# Nanobody variants against 4a-hydroxytetrahydrobiopterin dehydratase

The target is 4a-hydroxytetrahydrobiopterin dehydratase from Synechococcus: MALEEAAINTKLQELGTGWQRHGKRLVLCGTFRNFVDAMAFAQAITPLAESQGHHPDLEIGWGRCTVLLTTHDAGGLTEKDFNLAKAIDCIR

The starting nanobody, numbered sequentially like the target, is: QWQLVESGGGLVQAGGSLRLSCTASGFTISERGMGWYRQTAGNEREWVAAISTGGNTAYADSVKGRFTISRDNAKNTVYLQMNSLKPEDTAVYYCAAGFSRDRGGRETRGYWGQGTPVTVSS

The two are predicted to dock like this:
Amino acid sequence: MALEEAAINTKLQELGTGWQRHGKRLVLCGTFRNFVDAMAFAQAITPLAESQGHHPDLEIGWGRCTVLLTTHDAGGLTEKDFNLAKAIDCIR
Amino acid sequence: QWQLVESGGGLVQAGGSLRLSCTASGFTISERGMGWYRQTAGNEREWVAAISTGGNTAYADSVKGRFTISRDNAKNTVYLQMNSLKPEDTAVYYCAAGFSRDRGGRETRGYWGQGTPVTVSS
């Protein structure tokens, strides 16, 4: 089930800098020196997502990788989104 | 110029312990998340443990309660204490440094070590 607003606000405060709430999604806009580093960051997310059974959407450009998290089945944010976000904070 | 060098691997009996170390040179780990991964022949590299810049830790379910990751930024080193080892923990263990964000003049790329083999026999 999707988390209540108060829980979302509390969990968001526990994440590293740069995570923002956009409606039903968590968003991190990562910046890098070039496209190669942006792609490598996106690929480094793969083993984390596979380990947790939860996967983000990614938008990648030159020097950018934007990570977007939501739980489609719940129609909003769940603990799975925050658990993956915390793991992503460990590779940045 | 840069390196991550793992050490501490080897042969150990099931139930035993090992402590892996990973020391960085050519860059500092203080503003990077750090992690340990492992790989067996013919398989994808599997995440094991990670530690954030602030010291928060995360573990794969298969190692929770048995493995502990820690960091010593002053020594530019990250550790993996492995207790209650099982034959299925046999793998080459890799240290990884996470990505730094672009702050001008700094490398943003992540780094991988060359790996240290661990064999756990029955």

Every structure and outcome here comes from a model's prediction rather than an experiment.

## Step 1: Arg106Tyr

Arg106, in the binder's CDR3, only grazes target Arg33. What happens to binding when the binder carries Arg106Tyr?

Predicted binding stays level, and the mutation is not kept. Tyr106 rests against target Ala40, but the binder shifts and its Phe99 leaves target Phe32, so gain and loss may cancel.

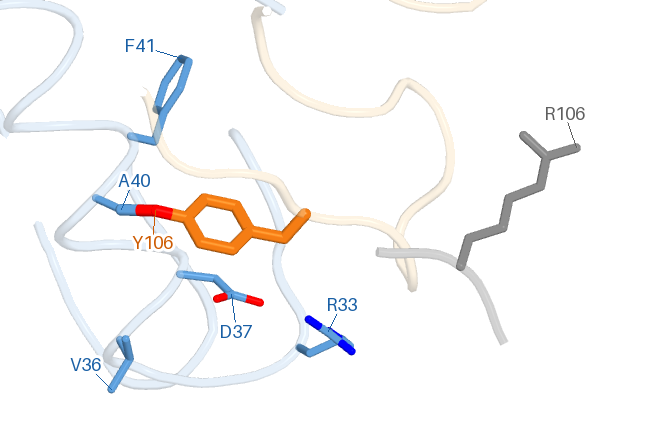
Arg106Tyr near target Arg33, Asp37 and Ala40, with the old side chain in gray overlaid on the new pose, the new one in orange and target residues in blue. The close-ups each come from a single predicted structure, whose polar contacts are dashed; some don't hold up in repeat predictions, and the text doesn't count them.

## Step 2: Met34Gly/Asn56Trp

Met34 in CDR1 shares a backbone hydrogen bond with target Cys90, which Asn56 in CDR2 brushes. Is binding enhanced by Met34Gly/Asn56Trp?

No, predicted binding is diminished, and the binder has no reliable placement. Glycine may loosen the backbone or tryptophan may be too bulky; the two effects cannot be separated.

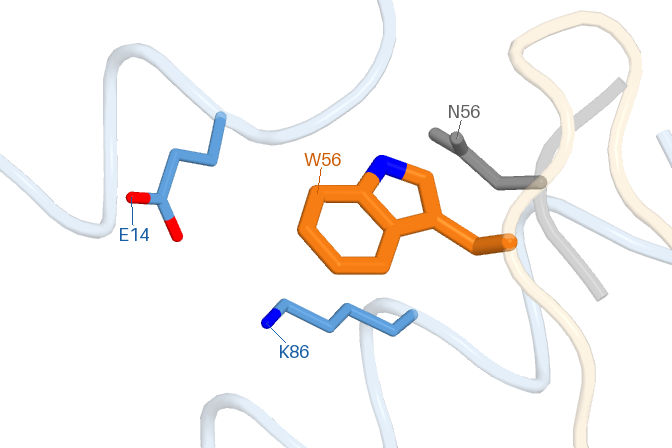
Asn56Trp with target Glu14 and Lys86.

## Step 3: Arg101Gln

Arg101 in CDR3 lies near another positive charge, target Arg92. Is Arg101Gln an upgrade or a downgrade?

Neither; the prediction is a sideways move, and it is not kept. Gln101 hydrogen-bonds to target Thr31, including its backbone, but binder Glu107 now approaches target Asp37. One repulsion may simply replace another.

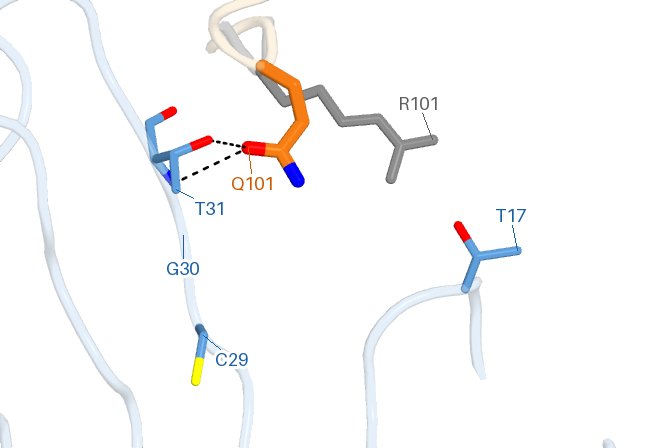
Arg101Gln with target Cys29, Gly30 and Thr31.

## Step 4: Glu107Ser

Glu107 in CDR3 makes only glancing contact with target Arg33. Does Glu107Ser raise, lower or preserve binding?

It preserves predicted binding, and the parent sequence stands. Ser107 forms a backbone hydrogen bond with target Thr31 and lies against target Phe32, apparently without net benefit.

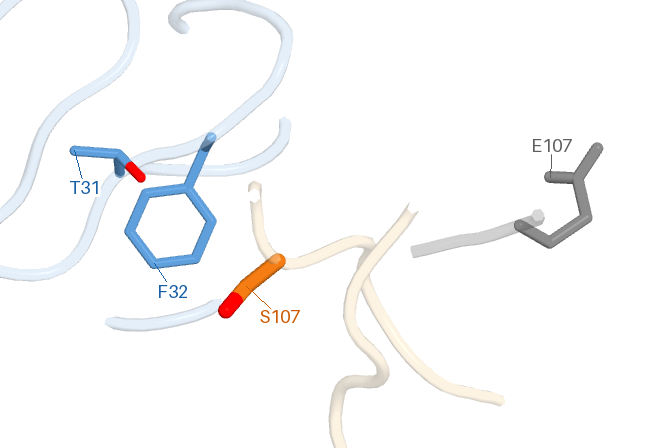
Glu107Ser with target Thr31 and Phe32, the old binder overlaid on the new pose.

## Step 5: Asp102Tyr/Arg106Trp

In CDR3, Asp102 sits against target Thr31 and Phe32, while Arg106 grazes target Arg33. With Asp102Tyr/Arg106Trp, would the complex be more or less stable?

It is modelled as about equally stable, so neither mutation is kept. Trp106 meets target Phe32 and Arg92, and binder Trp47 gains a hydrogen bond to target Ser51. However, Tyr102 has no lasting partner, binder Met34 loses its bond to target Cys90, and binder Phe99 leaves target Phe32. The exchange appears even.

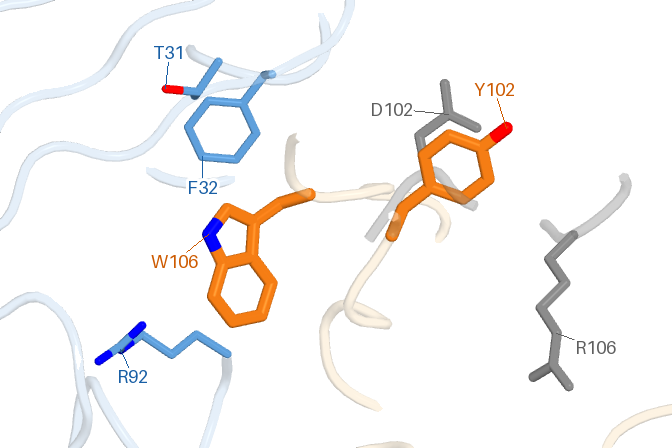
Asp102Tyr/Arg106Trp with target Thr31, Phe32 and Arg92, the old binder overlaid on the new pose.

## Step 6: Ser52Tyr/Asp102Gly

Ser52 in CDR2 skims target Asp89 and Cys90, and binder Asp102 contacts target Thr31 and Phe32. What happens to binding with Ser52Tyr/Asp102Gly?

Predicted binding deteriorates, and no dependable arrangement emerges. Tyrosine may crowd the target helix, or glycine may cost CDR3 packing and rigidity.

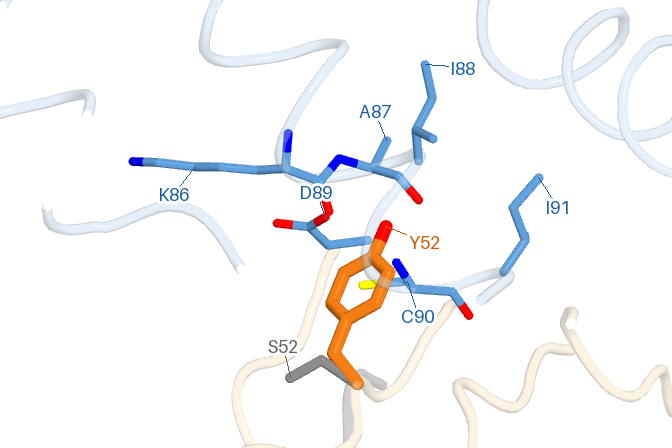
Ser52Tyr, overlaid on the earlier pose, with target Lys86, Asp89 and Cys90.

## Step 7: Arg109Pro

Arg109 in CDR3 scarcely reaches target Asp37. Is Arg109Pro an upgrade or a downgrade?

It is a large predicted upgrade and enters the parent sequence. Pro109 nestles against target Asp37, on a helix, and binder Phe99 gains contact with target Arg92. Proline restricts the backbone and may hold CDR3 in a shape that fits, which seems to matter more than an opposite charge nearby.

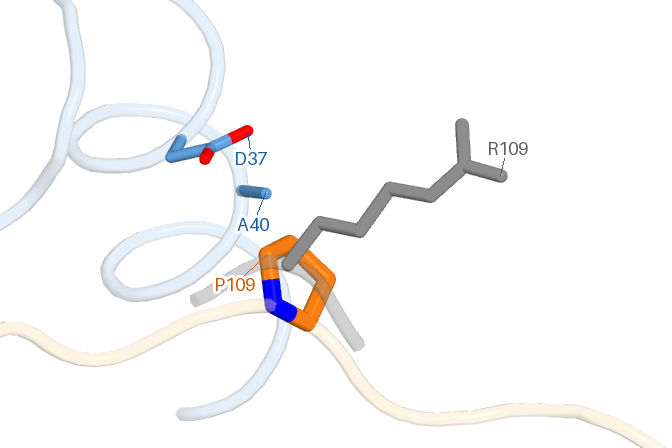
Arg109Pro with target Asp37 and Ala40.

## Step 8: Arg32Lys

Binder Arg32, in CDR1, lightly touches target Arg92. Does Arg32Lys raise, lower or preserve binding?

It sharply lowers predicted binding, despite keeping the charge. Lys32 has no persistent contact, and target Arg92 loses both its backbone hydrogen bond with binder Gly33 and its packing with binder Phe99. Arginine's broader, flat tip may support the local loop structure in a way lysine cannot.

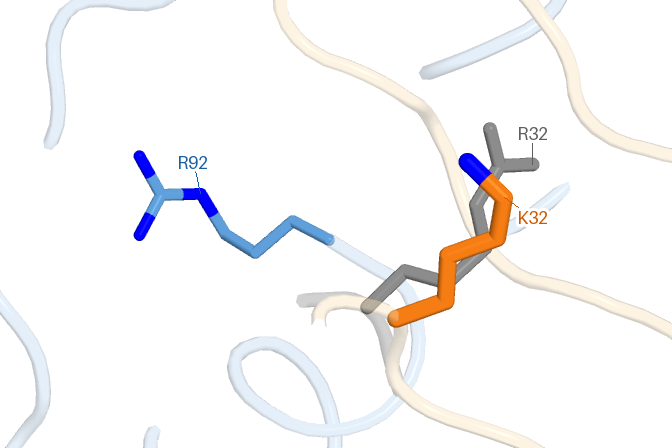
Arg32Lys with target Arg92.

## Step 9: Gly33Arg

Binder Gly33, in CDR1, bonds backbone to backbone with target Arg92. With Gly33Arg, would the complex be more or less stable?

It is predicted to be much less stable, with no well-defined binding position. Backbones this close probably leave little room for a long side chain, and its charge may also repel target Arg92.

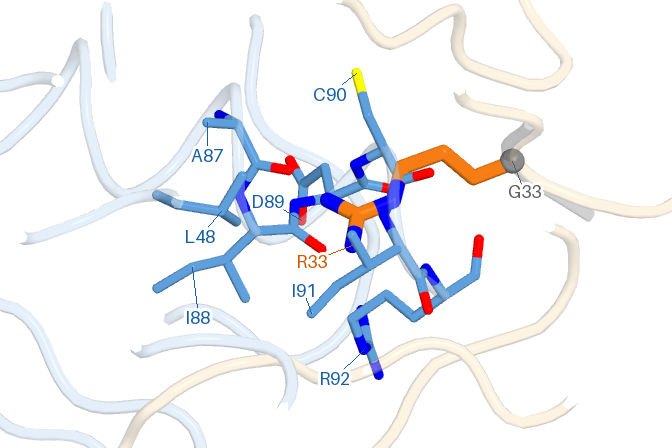
Gly33Arg, overlaid on the earlier pose, with target Cys90, Ile91 and Arg92.

## Step 10: Glu107Thr

In the current parent sequence, Glu107 shares a backbone hydrogen bond with target Thr31, lies against target Phe32 and Arg92, and forms a salt bridge with that arginine. What happens to binding with Glu107Thr?

Predicted binding deteriorates greatly. Thr107 retains the contacts with target Thr31 and Phe32, but target Arg92 loses its interactions with binder positions 107, 33 and 99. Threonine is probably too short to reach it. Serine may have been tolerated in step 4 because that parent sequence had no such salt bridge to lose.

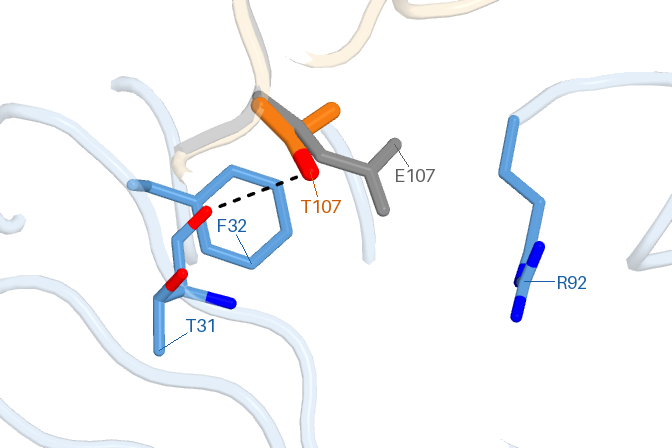
Glu107Thr with target Thr31, Phe32 and Arg92.

## Step 11: Gly33Trp/Arg106Ser

Binder Gly33 bonds to the backbone of target Arg92, and binder Arg106 now lies along target Thr31, Phe32 and Arg33. Is binding enhanced by Gly33Trp/Arg106Ser?

No, predicted binding is greatly diminished, and the binder's placement is uncertain. Crowding at position 33 would fit step 9, though shortening residue 106 could also contribute.

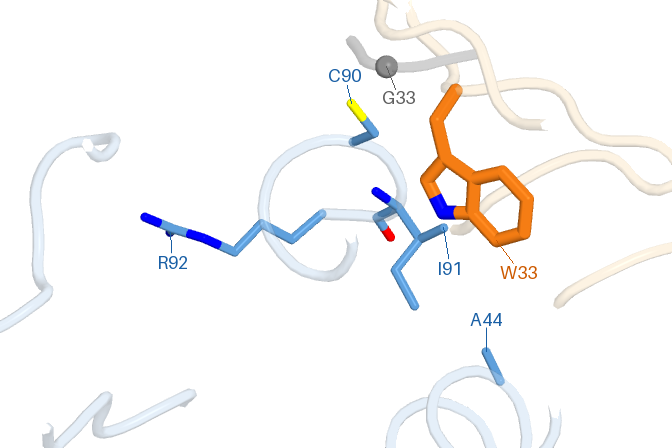
Gly33Trp with target Ala44, Cys90, Ile91 and Arg92.

## Step 12: Arg106Tyr/Glu107Tyr

Binder Arg106 covers target Thr31 through Arg33, while binder Glu107 engages target Thr31, Phe32 and Arg92. Is Arg106Tyr/Glu107Tyr an upgrade or a downgrade?

It is a predicted upgrade, and both mutations join the parent sequence. Tyr106 keeps arginine's partners. Tyr107 keeps the backbone bond and packing, adds target Gly30, and replaces the salt bridge to target Arg92 with a hydrogen bond. Binder Asp102 gains a salt bridge with target Arg33.

These gains apparently outweigh the losses: binder Gly33 and Phe99 release target Arg92, and binder Gly105 loses a hydrogen bond to target Thr31. Flat rings may suit this stretch of strand and loop, but neither tyrosine can be credited alone.

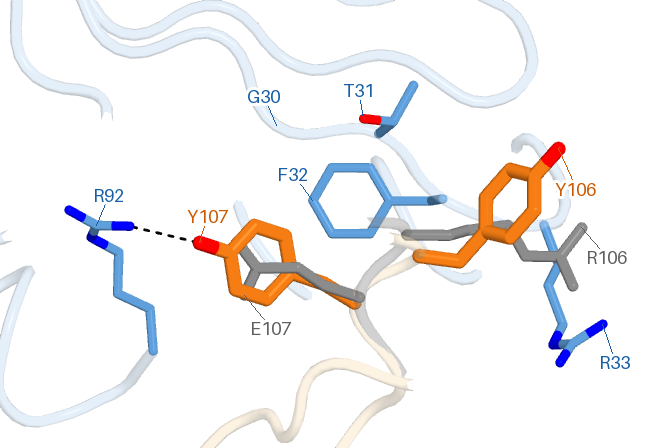
Arg106Tyr/Glu107Tyr with target Gly30 through Arg33 and Arg92.

## Step 13: Gly33Phe

Binder Gly33 now only brushes target Cys90. Does Gly33Phe raise, lower or preserve binding?

It lowers predicted binding severely, leaving no trustworthy arrangement. Even without its bond to target Arg92, this position seems to lack room for bulk or to need glycine's backbone freedom.

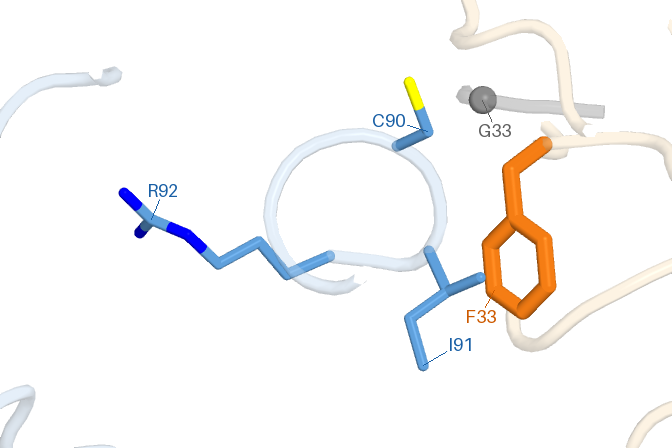
Gly33Phe with target Cys90, Ile91 and Arg92.

## Step 14: Asn56Glu

Asn56 in CDR2 has marginal contact with target Cys90. With Asn56Glu, would the complex be more or less stable?

It is modelled as about equally stable, so asparagine stays. Glu56 is just as peripheral, which probably explains why its charge matters little.

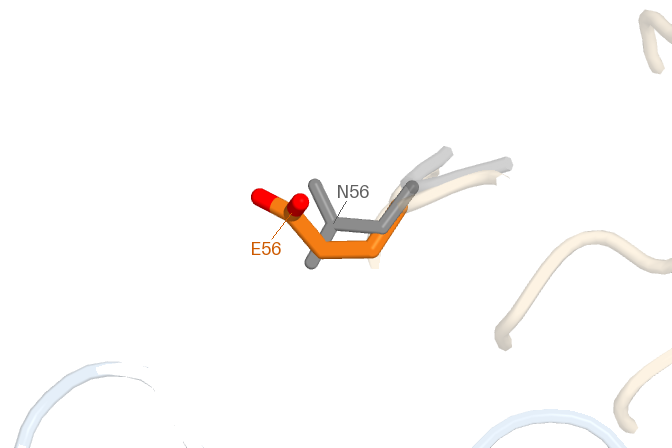
Asn56Glu, with no target residue close enough to be drawn.

## Step 15: Tyr107Phe

Binder Tyr107 lies against target Gly30, Phe32 and Arg92, and hydrogen-bonds to that arginine and to the backbone of target Thr31. What happens to binding with Tyr107Phe?

Predicted binding deteriorates. Phe107 keeps the backbone bond and most of the packing, but loses the hydrogen bond to target Arg92 and the contact with target Gly30. Since only the hydroxyl is removed, that group likely contributes beyond the ring itself.

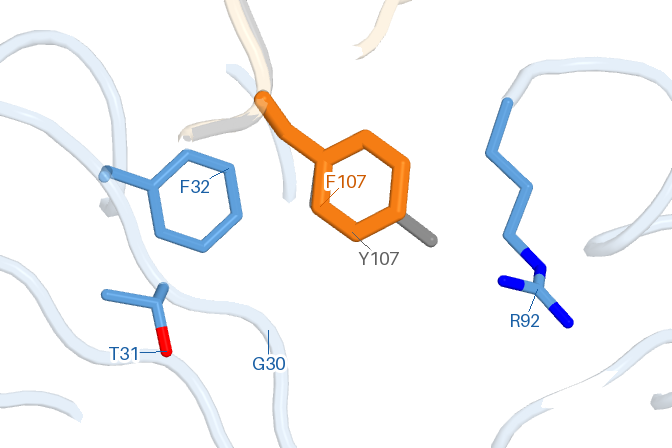
Tyr107Phe with target Gly30, Thr31, Phe32 and Arg92.

## Step 16: Phe99Tyr

Phe99 in CDR3 sits among target Phe32, Ala40 and Phe41 and shares a backbone hydrogen bond with target Ile91. Is binding enhanced by Phe99Tyr?

No, predicted binding is greatly diminished. Tyr99 adds hydrogen bonds to the backbone of target Ala40 and Phe41, but no longer packs against that alanine. The new bonds probably fail to repay the cost of burying a hydroxyl in a snug, nonpolar pocket.

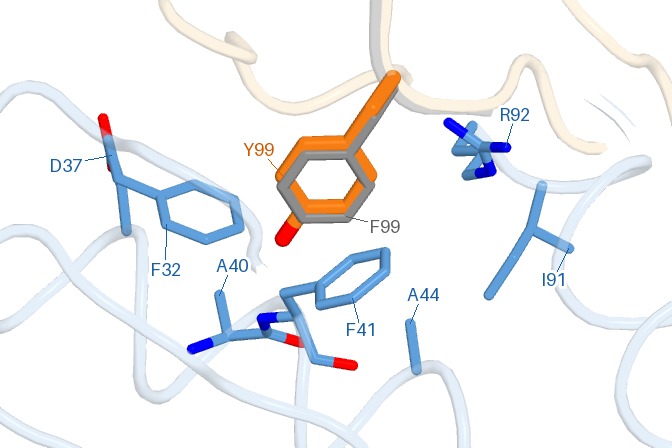
Phe99Tyr with target Phe32, Ala40, Phe41 and Ile91.

## Step 17: Ile51Met

Ile51 in CDR2 just reaches target Cys90. Is Ile51Met an upgrade or a downgrade?

Neither; it is a predicted sideways move and is not kept. Met51 makes the same faint contact, suggesting that either hydrophobic side chain serves.

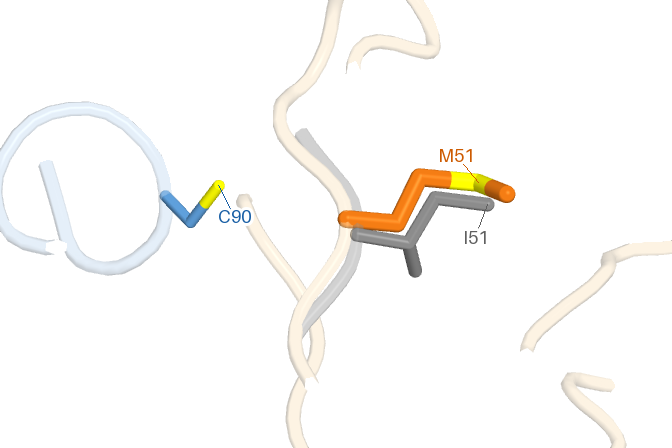
Ile51Met with target Cys90.

## Step 18: Ile29Phe

Ile29 in CDR1 has no consistent contact with the target. Does Ile29Phe raise, lower or preserve binding?

It raises predicted binding and joins the parent sequence. Phe29 has no consistent target partner either, so the contacts do not explain the gain. Better packing within the nanobody is one possibility.

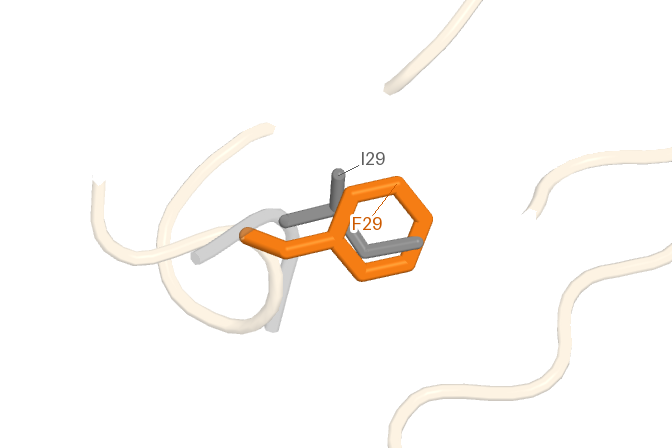
Ile29Phe, with no target residue close enough to be drawn.

## Step 19: Met34Asp/Gly105Arg

Met34 in CDR1 now grazes target Cys90, and Gly105 in CDR3 skims target Thr31. With Met34Asp/Gly105Arg, would the complex be more or less stable?

It is predicted to be much less stable. Both light contacts persist and do not account for the drop. Aspartate may disturb a position usually buried in nanobodies, or arginine may distort a turn that favors glycine.

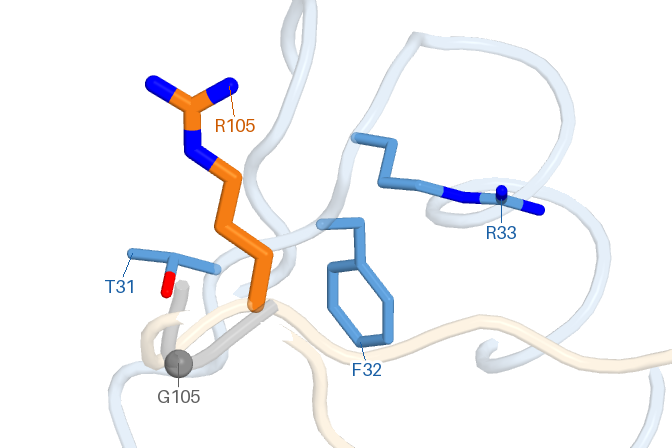
Gly105Arg with target Thr31, Phe32 and Arg33.

## What this target wants from a binder

The best design carries Ile29Phe/Arg106Tyr/Glu107Tyr/Arg109Pro and is predicted to bind far better than the start, with a confidently modelled interface: QWQLVESGGGLVQAGGSLRLSCTASGFTFSERGMGWYRQTAGNEREWVAAISTGGNTAYADSVKGRFTISRDNAKNTVYLQMNSLKPEDTAVYYCAAGFSRDRGGYYTPGYWGQGTPVTVSS

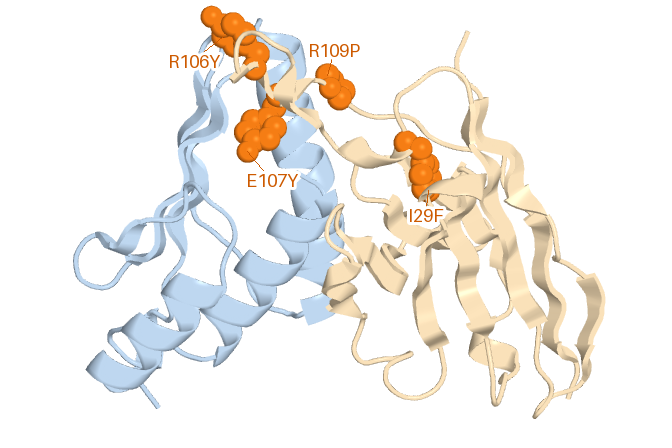
The final complex, with the target in pale blue, the binder in pale orange and side chains that differ from the start as orange spheres.

The predictions favor an aromatic CDR3. Phe99 fills the nonpolar pocket of target Phe32, Ala40 and Phe41, and Pro109 rests on target Asp37. Tyr106 covers target Thr31 through Arg33, while Asp102 pairs with that arginine's charge. Position 107 does best with a side chain long enough to reach target Arg92 and a polar tip to bond with it, as tyrosine provides.

A second patch meets the target's helices. Framework Tyr37 touches target Pro47, and framework Trp47 spans target Pro47, Leu48, Ser51 and Ala87. In CDR2, small Ala50 and Ser52 fit against target Cys90, and Ala58 against target Ala87, although none of these is varied alone. In CDR1, the predictions favor Phe29, Arg32 and Gly33 despite their sparse direct contacts.

They disfavor bulk at binder position 33, lysine at 32, a hydroxyl at 99 and the loss of the polar interaction at 107. Replacing binder Met34 also looks risky, though it is changed only in paired mutations. Methionine at 51 and glutamate at 56 are tolerated without predicted benefit.